The target is a thioredoxin-related protein from Euryarchaeota, or possibly one domain of it.

Target sequence: MAQDVLVDISDSDWEPMVERNEKPVFVMFYSPSCTHCIRIMPSIEELARDFGTEIAFVKLNLIRFDYIGERYGVMATPTFIYFCGGKPVQTRVGAVFPAMLRKMVEDMVIHGEECRLASSDWKYKITGYG

The binder is a nanobody (VHH), and both chains are numbered sequentially, without an antibody numbering scheme.

Starting nanobody: EVQLVESGGGLVQPGGSLRLSCAASGYSLSGYAMGWYRQAPGKGREFVAAISRSGKPEYADSVKGRFTISRDNSKNTVYLQMNSLRAEDTAVYYCAAFVDDFELLFYWGQGTQVTVSS

Here is the predicted structure of the unmutated complex.
Amino acid sequence: MAQDVLVDISDSDWEPMVERNEKPVFVMFYSPSCTHCIRIMPSIEELARDFGTEIAFVKLNLIRFDYIGERYGVMATPTFIYFCGGKPVQTRVGAVFPAMLRKMVEDMVIHGEECRLASSDWKYKITGYG
Amino acid sequence: EVQLVESGGGLVQPGGSLRLSCAASGYSLSGYAMGWYRQAPGKGREFVAAISRSGKPEYADSVKGRFTISRDNSKNTVYLQMNSLRAEDTAVYYCAAFVDDFELLFYWGQGTQVTVSS
């Protein structure tokens, strides 16, 4: 399953691949026609190759699976949410620079175990208002 | 602000065809991607088809080969041609317009009922 690639998932994949994944999960919420999504995609694919053994990388098409985006308050594409122990921990919205995303992923690797343990003890709030 | 109106629903026998239309008033649809979604009683909303601003379509697996989405920007209208209809296609069909360049915004129509029954 974790093959160092960015996996395009469906609603049936959400629970097993995001909510019940033992690894930290980086989720890109996207739309196929979104210009910023198209521009950043190669950078996300590179991150998946570089960090895919430590972090699961997935993307979710919000045109197909709009209700999942609604569940997490996603109101823009692209939106990147880091999941730890099935809980959203950190969110980045919009056309961020690739270097910022790399830093986020590096922090996920460094602090992923701590975040997983902490998320079971306190409810980390993510600003994903809708 | 954005008002979408669906039409063309109705009662049809299995194997039959219907063409749904979705028109907007007050603004041009040419700047929006468009989609069709459906909701059967007791079920959640399901994606059916979408068409990009440039006319590139996408379909749910359950409708590929039977349904065709198209747009006519000169008439400010999007269509869903539904062929080879089955009982499981019975649902309220909703048109949606959406923008995904900076903000992800969906504007929904009121829905039109499609009933497939013998």
């Amino acid at each position: 399953m974790a093959q160092d690639v960015l996996v395009d998932i469906s609603d049936s994949d959400w629970e097993p691949m995001v909510e019940r994944n033992e690894k930290p999960v980086f989720v890109m919420f996207y739309s196929p026609s979104c210009t910023h999504c198209i521009r950043i995609m190669p950078s996300i694919e590179e991150l998946a190759r570089d960090f895919g053994t430590e972090i699961a990388f997935v993307k979710l098409n919000l045109i197909r699976f709009d209700y999942i985006g609604e569940r997490y308050g996603v109101m823009a594409t692209p939106t990147f949410i880091y999941f730890c122990g099935g809980k959203p921990v950190q969110t980045r919205v919009g056309a961020v620079f690739p270097a910022m995303l790399r830093k986020m992923v590096e922090d996920m690797v460094i602090h992923g175990e701590e975040c997983r343990l902490a998320s079971s003890d306190w409810k980390y709030k993510i600003t994903g208002y809708g | 602000e954005v008002q979408l109106v669906e039409s063309g629903g109705g009662l049809v026998q299995p194997g039959g065809s219907l063409r749904l239309s979705c028109a907007a008033s007050g603004y041009s649809l040419s700047g929006y991607a468009m989609g069709w979604y459906r909701q059967a009683p007791g079920k959640g909303r399901e994606f059916v088809a979408a068409i990009s601003r440039s006319g590139k379509p996408e379909y749910a697996d359950s409708v590929k080969g039977r349904f065709t989405i198209s747009r006519d920007n000169s008439k400010n209208t999007v269509y869903l041609q539904m062929n080879s209809l089955r009982a499981e296609d019975t649902a309220v069909y909703y048109c949606a317009a959406f923008v995904d360049d900076f903000e992800l915004l969906f504007y929904w129509g009121q829905g039109t009922q499609v009933t497939v029954s013998s």

The site on the target spans three stretches: Ser31 to His36, which runs from a loop into a helix; Asn61 to Glu70, which passes from strand through loop to helix; and the loop from Val74 to Thr77. Every structure here is computed, and every effect on binding is a judgement of a modelled interface rather than a measurement.

At the start, the nanobody's Phe47, Phe98 and Phe106 surround the target's Ile63, whose backbone takes a hydrogen bond from the nanobody's Tyr37. Arg45 in the framework forms salt bridges with the target's Asp66 and Glu70, and Glu58 in CDR2 forms one with the target's Arg64. In CDR3, Asp100 and Leu104 reach the two outer stretches.

## Mutant 1: positions 53 and 98

Binding is evaluated for p.Arg53Tyr + p.Phe98Leu, which is predicted to hurt it. Arg53 in CDR2 has no steady contact to lose, whereas Phe98 in CDR3 rests against the target's Ile63. The mutant cannot be placed reliably on the target. Leucine may cover Ile63 less well than a ring does, though either mutation could be responsible.

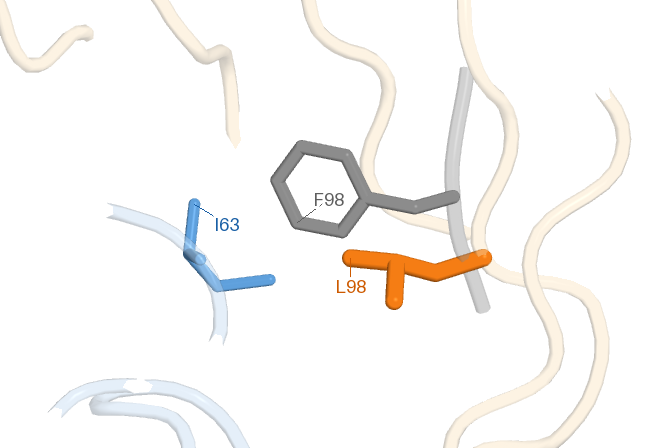
The mutation p.Phe98Leu beside the target's Ile63, with the old side chain gray, the new one orange and target residues blue. These views use one predicted model apiece and draw its polar contacts as dashes; the description keeps to bonds found in a majority of the models.

## Mutant 2: positions 100 and 101

The computed verdict on p.Asp100Met + p.Asp101Gln is greatly reduced binding. Asp100 hydrogen-bonds to the target's Ser31 and Ser33, while Asp101 grazes the target's His36 and Thr77. No dependable binding mode emerges for the mutant. Methionine is a poor partner for serine hydroxyls, a plausible cause, but two CDR3 charges disappear together.

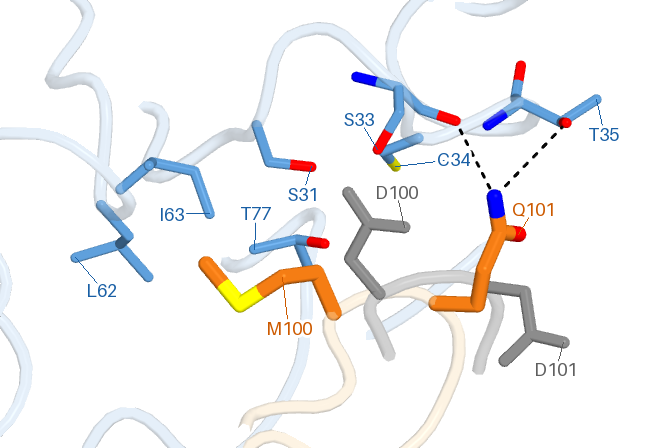
The mutations p.Asp100Met + p.Asp101Gln near the target's Ser31, Ser33, Thr35 and Thr77.

## Mutant 3: positions 59 and 106

Carrying p.Tyr59Phe + p.Phe106Gly, the nanobody is predicted to be a weaker binder than the running best. Tyr59 in CDR2 bonds to the target's Arg64 through its backbone, which phenylalanine could also do. Glycine, however, removes a CDR3 ring from the target's Ile63. That is the likelier cause, although the mutant's position is too uncertain to confirm it.

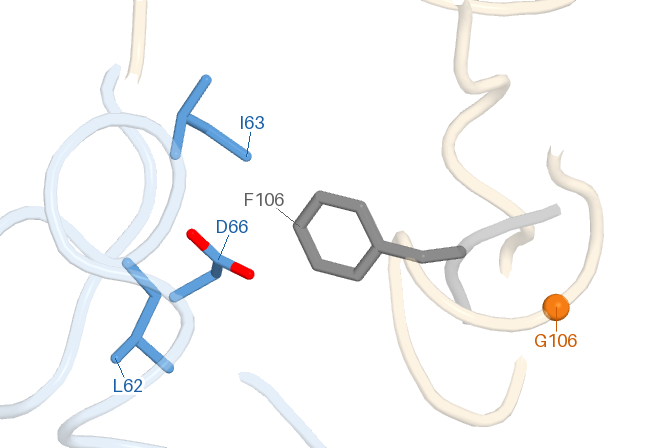
The mutation p.Phe106Gly, overlaid on the earlier design's pose, with the target's Leu62, Ile63 and Asp66.

## Mutant 4: positions 50, 100 and 103

Against the running best, p.Ala50Leu + p.Asp100Ile + p.Glu103Asn loses on predicted binding. Ala50 only brushes the target's Ile63, as Glu103 does the target's Met75 and Ala76. The mutant has no clear placement. Isoleucine cannot make the side-chain hydrogen bonds of Asp100, and a bulkier residue 50 might also crowd the interface.

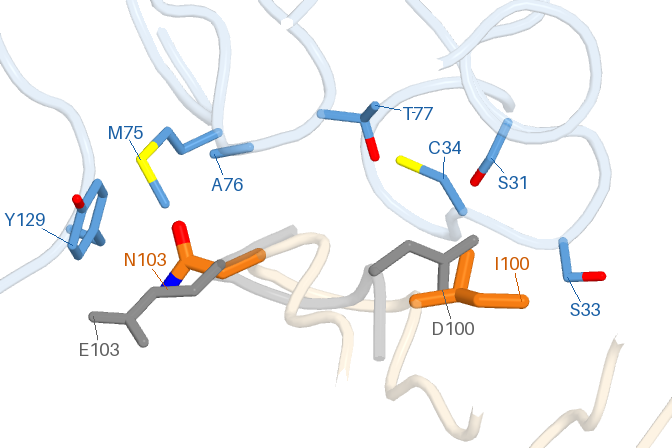
The mutations p.Asp100Ile + p.Glu103Asn near the target's Ser31, Ser33, Met75, Ala76 and Thr77.

## Mutant 5: position 105

The sequence containing p.Leu105Arg is predicted to bind more tightly, and becomes the running best. Neither side chain at this CDR3 position holds a steady contact, but framework Trp108 now settles against the target's Asp66. The benefit seems indirect, perhaps because an exposed arginine lets the loop sit differently.

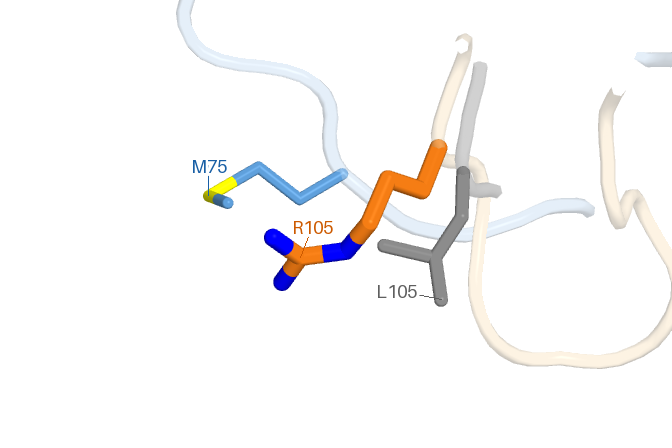
The mutation p.Leu105Arg with the target's Met75.

## Mutant 6: position 98

Binding is evaluated for p.Phe98Gly, which hurts it badly in the model. The ring that lay against the target's Ile63 is gone, and no reliable complex is found. This lone mutation shows that position 98 matters in itself. Glycine probably leaves a hole in the hydrophobic contact and may also loosen CDR3.

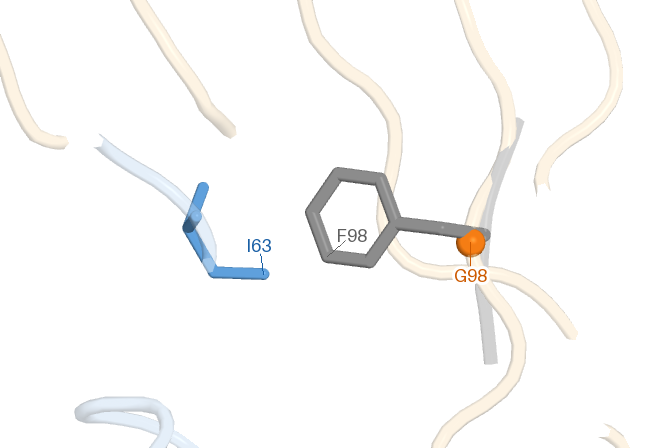
The mutation p.Phe98Gly, overlaid on the earlier design's pose, with the target's Ile63.

## Mutant 7: positions 102 and 103

The computed verdict on p.Phe102Gly + p.Glu103Asp is improved binding, so both mutations are carried forward. Gly102 keeps the main-chain hydrogen bond that Phe102 makes with the target's Thr77, and residue 103 still only skims the target's Met75 and Ala76. Nearby, Asp100 gives up its bond to the target's Ser33, fits less closely against the target's Ser31, and reaches Thr77 with its side chain instead of its backbone. The loop may settle more easily, but the contacts do not clearly explain the gain.

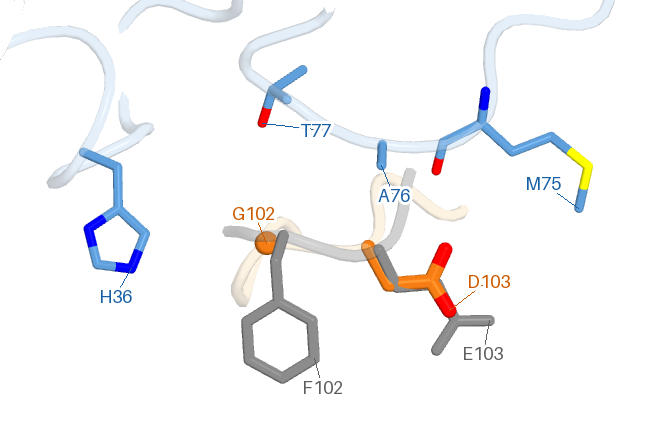
The mutations p.Phe102Gly + p.Glu103Asp near the target's His36, Met75, Ala76 and Thr77.

## Mutant 8: positions 59 and 100

Carrying p.Tyr59Leu + p.Asp100Arg, the nanobody is expected to be a much weaker binder than the running best. Tyr59 by now hardly meets the target's Arg64, whereas Asp100 bonds to the target's Ser31 and Thr77 and lies against its Cys34. The mutant's placement is unresolved. A long, positive side chain probably suits this small polar niche poorly.

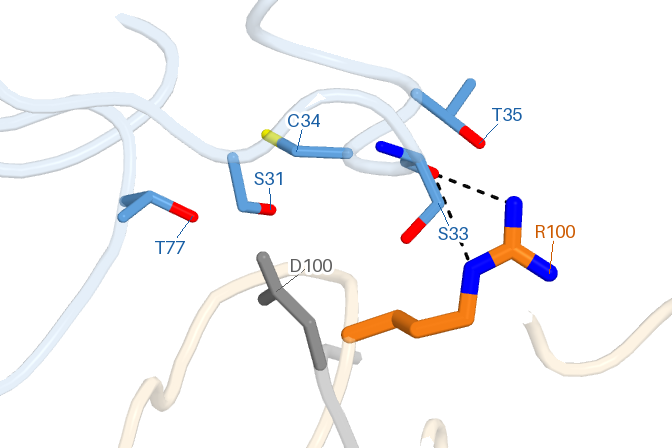
The mutation p.Asp100Arg near the target's Ser31, Ser33, Cys34 and Thr77.

## Mutant 9: positions 98 and 100

Against the running best, p.Phe98Leu + p.Asp100Ile loses heavily on predicted binding. It replaces both a ring on the target's Ile63 and the carboxylate bonded to the target's Ser31 and Thr77, and no convincing complex results. Hydrophobic bulk alone seems insufficient, though the two effects cannot be separated.

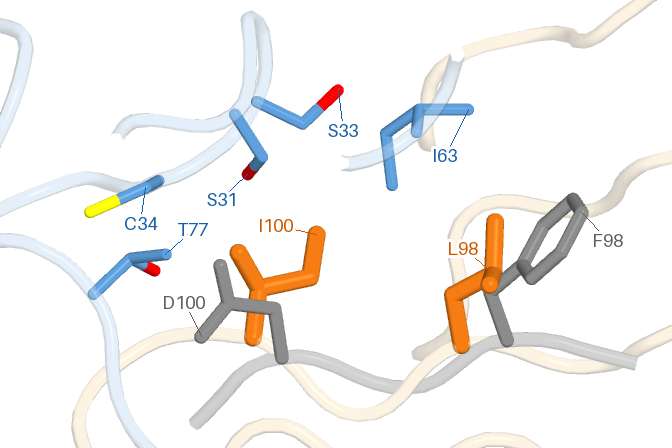
The mutations p.Phe98Leu + p.Asp100Ile near the target's Ser31, Cys34, Ile63 and Thr77.

## Mutant 10: positions 32 and 57

The sequence containing p.Tyr32Leu + p.Pro57Thr is predicted to bind more loosely. Neither position, in CDR1 and CDR2 respectively, steadily touches the target before or after. Yet Gly102 loses its main-chain bond with the target's Thr77, and Leu104 loses contact with the same residue. One or both original residues may help support the loops from behind.

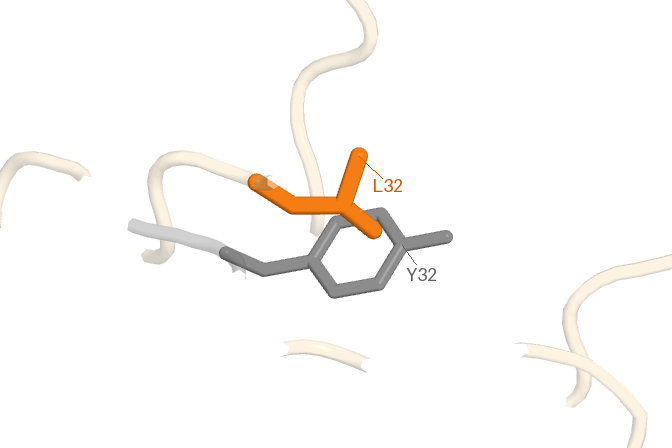
The mutation p.Tyr32Leu, with no target residue close enough to draw.

## Mutant 11: positions 50, 98 and 104

Binding is evaluated for p.Ala50Phe + p.Phe98Leu + p.Leu104Pro, which is predicted to hurt it severely. Leu104 nestles against the target's Leu62 and Thr77 and shares a main-chain hydrogen bond with its Met75. Proline has no amide hydrogen and restricts the backbone, so it could disrupt that pairing. The other two mutations alter the surroundings of the target's Ile63, and with no trustworthy placement the blame cannot be divided.

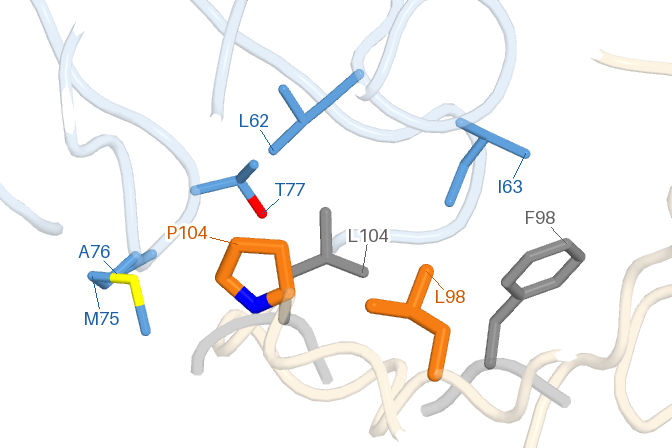
The mutations p.Phe98Leu + p.Leu104Pro near the target's Leu62, Ile63, Met75 and Thr77.

## Mutant 12: positions 32 and 56

The computed verdict on p.Tyr32Leu + p.Lys56Ser is reduced binding. Neither position has a steady contact in either form, and Glu58 even gains a hydrogen bond to the target's Asn61, so the contacts do not explain the loss. Sharing p.Tyr32Leu with mutant 10 suggests, without proving, a supporting role for that tyrosine.

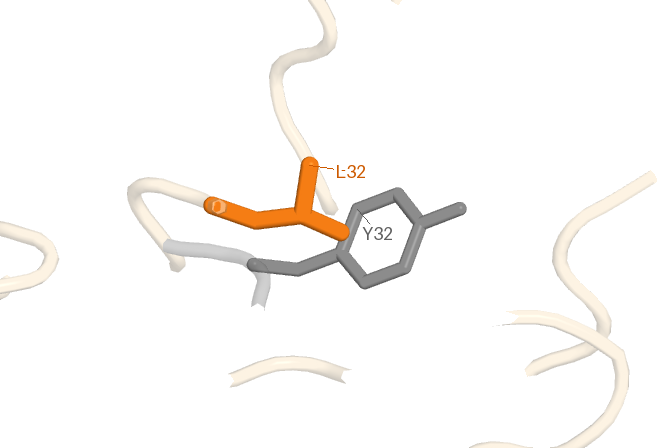
The mutation p.Tyr32Leu, shown without any target residue in range.

## Mutant 13: positions 59 and 100

Carrying p.Tyr59Asn + p.Asp100Lys, the nanobody is modelled as a far weaker binder than the running best. Tyr59 has only a glancing contact with the target's Arg64 to lose, and the mutant cannot be positioned with confidence. Lysine cannot accept hydrogen bonds from the target's Ser31 and Thr77 as aspartate can, making position 100 the likelier cause.

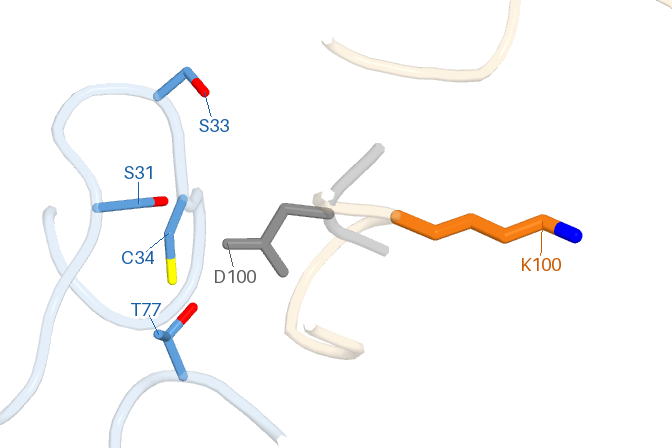
The mutation p.Asp100Lys near the target's Ser31, Ser33, Cys34 and Thr77.

## Mutant 14: positions 54, 56 and 99

Against the running best, p.Ser54Gly + p.Lys56Ser + p.Val99Trp loses by a wide margin on predicted binding. None of these positions makes a steady contact, and Asp100 merely trades a hydrogen bond with the target's Thr77 for one with its Ser33. That hardly accounts for so large a drop. Tryptophan between Phe98 and Asp100 might strain CDR3, or the CDR2 mutations might unsettle their own loop.

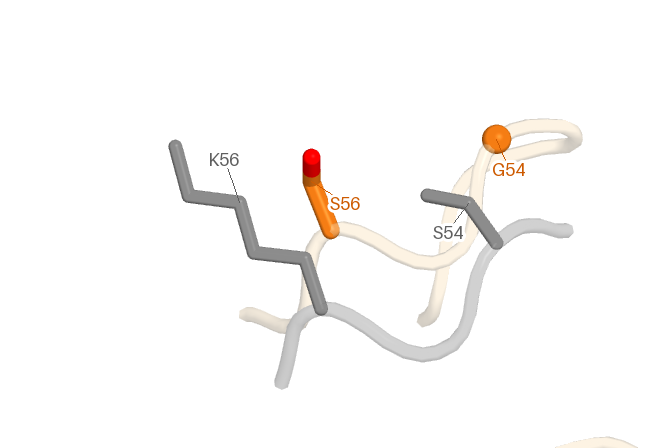
The mutations p.Ser54Gly + p.Lys56Ser, with no target residue near enough to draw.

## Mutant 15: positions 28, 33 and 34

The sequence containing p.Ser28Thr + p.Ala33Gly + p.Met34His is predicted to bind more tightly, and all three mutations enter the running best. These CDR1 positions have no steady target contact before or after. Elsewhere, Glu58 bonds to the target's Asn61, and Asp100 returns to the target's Ser31 and Ser33 while releasing its side-chain bond to Thr77. CDR1 may be repositioning its neighbours, but no single mutation can take the credit.

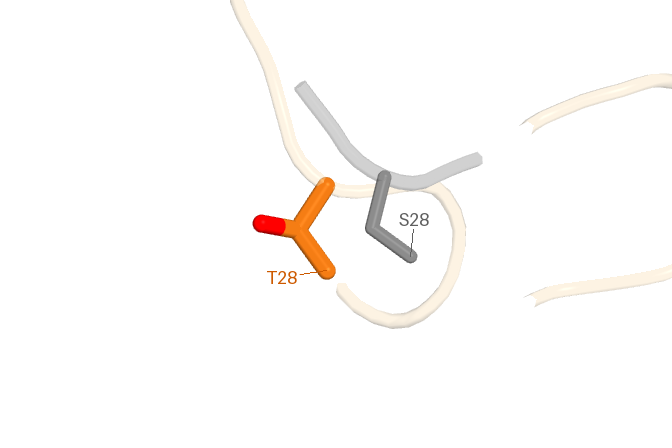
The mutation p.Ser28Thr, with no target residue in range.

## Mutant 16: positions 59 and 103

Binding is evaluated for p.Tyr59Leu + p.Asp103Glu, which is predicted to help it, giving a new running best. In the previous one, Tyr59 again has its backbone bond to the target's Arg64, and Leu59 preserves it. Glu103, the starting residue restored, still just grazes the target's Met75 and Ala76, while Asp100 loses a contact with the target's Ile63. These contacts leave the gain unexplained. Leucine is evidently tolerated at position 59 here, which points further to Arg100 as the problem in mutant 8.

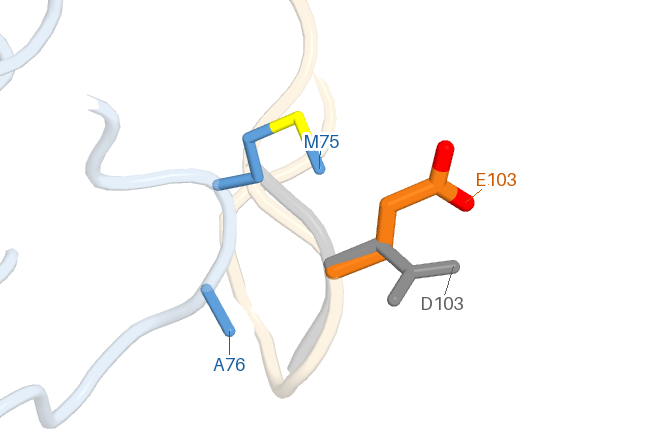
The mutation p.Asp103Glu beside the target's Met75 and Ala76.

## Mutant 17: positions 98, 100 and 101

The computed verdict on p.Phe98Val + p.Asp100Asn + p.Asp101Leu is sharply reduced binding. In the running best, Asp101 lies against the target's Cys34 and Thr35 and bonds to both the backbone and side chain of Thr35, bonds that a leucine side chain cannot make. Valine offers the target's Ile63 less surface, and asparagine removes the charge facing the target's serines. No reliable complex is found, and any of the three could contribute.

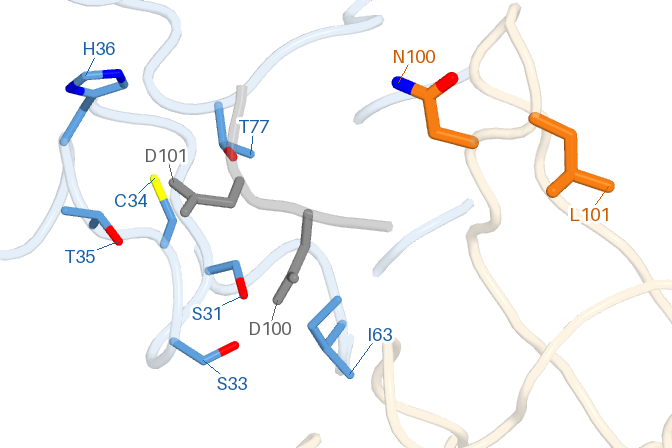
The mutations p.Asp100Asn + p.Asp101Leu, overlaid on the earlier design's pose, near the target's Ser31, Ser33, Cys34 and Thr35.

## Mutant 18: positions 52, 102 and 104

Carrying p.Ser52Tyr + p.Gly102Ala + p.Leu104Ile, the nanobody is predicted to bind about as well as the running best, which stays in place. Ser52 only brushes the target's Ser33, whereas Tyr52 spreads over the target's Pro32, Ser33 and Ile63, and the nanobody's Arg53 gains a bond to the Ser33 backbone. Ala102 and Ile104 keep their main-chain bonds with the target's Thr77 and Met75, and Ile104 also reaches the target's Val74. More contact does not necessarily mean better predicted binding.

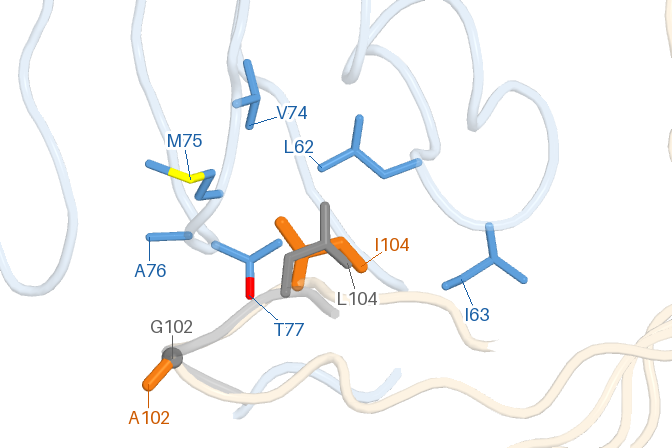
The mutations p.Gly102Ala + p.Leu104Ile near the target's Leu62, Val74, Met75 and Thr77.

## What the predictions favor

The overall best is mutant 16, with a confidently modelled interface and far better predicted binding than the start. It carries p.Ser28Thr + p.Ala33Gly + p.Met34His + p.Tyr59Leu + p.Phe102Gly + p.Leu105Arg.

Final nanobody: EVQLVESGGGLVQPGGSLRLSCAASGYTLSGYGHGWYRQAPGKGREFVAAISRSGKPELADSVKGRFTISRDNSKNTVYLQMNSLRAEDTAVYYCAAFVDDGELRFYWGQGTQVTVSS

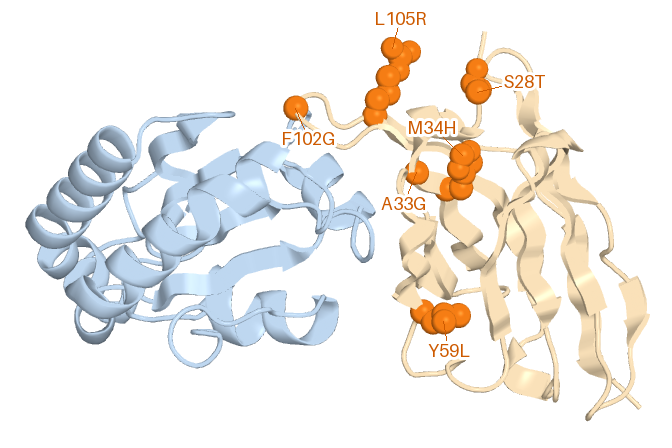
The whole final complex, with the target pale blue, the nanobody pale orange and side chains that differ from the start as orange spheres.

The predictions favor aromatic cover for the target's Ile63, supplied by the nanobody's Phe47, Phe98 and Phe106, with the most direct evidence at position 98. They also favor short, acidic side chains at nanobody positions 100 and 101, facing the target's Ser31, Ser33 and Thr35. Every mutant that replaces Asp100 fares worse, although each carries other mutations too.

Along the target's Met75 to Thr77, the models favor main-chain pairing, with glycine or alanine sufficient at nanobody position 102 and leucine or isoleucine at 104. The nanobody's Arg45 and Glu58 supply complementary charges, and its Tyr37 and Trp108 add further contacts, but none of these is tested by mutation.

The predicted gains come from positions whose side chains make little or no contact, so the residues around the interface are worth varying, though such mutations can also hurt. The predictions argue against shrinking Phe98 or Phe106, placing hydrophobic or positive residues at 100 and, more tentatively, introducing proline at 104, tryptophan at 99 or leucine at 32.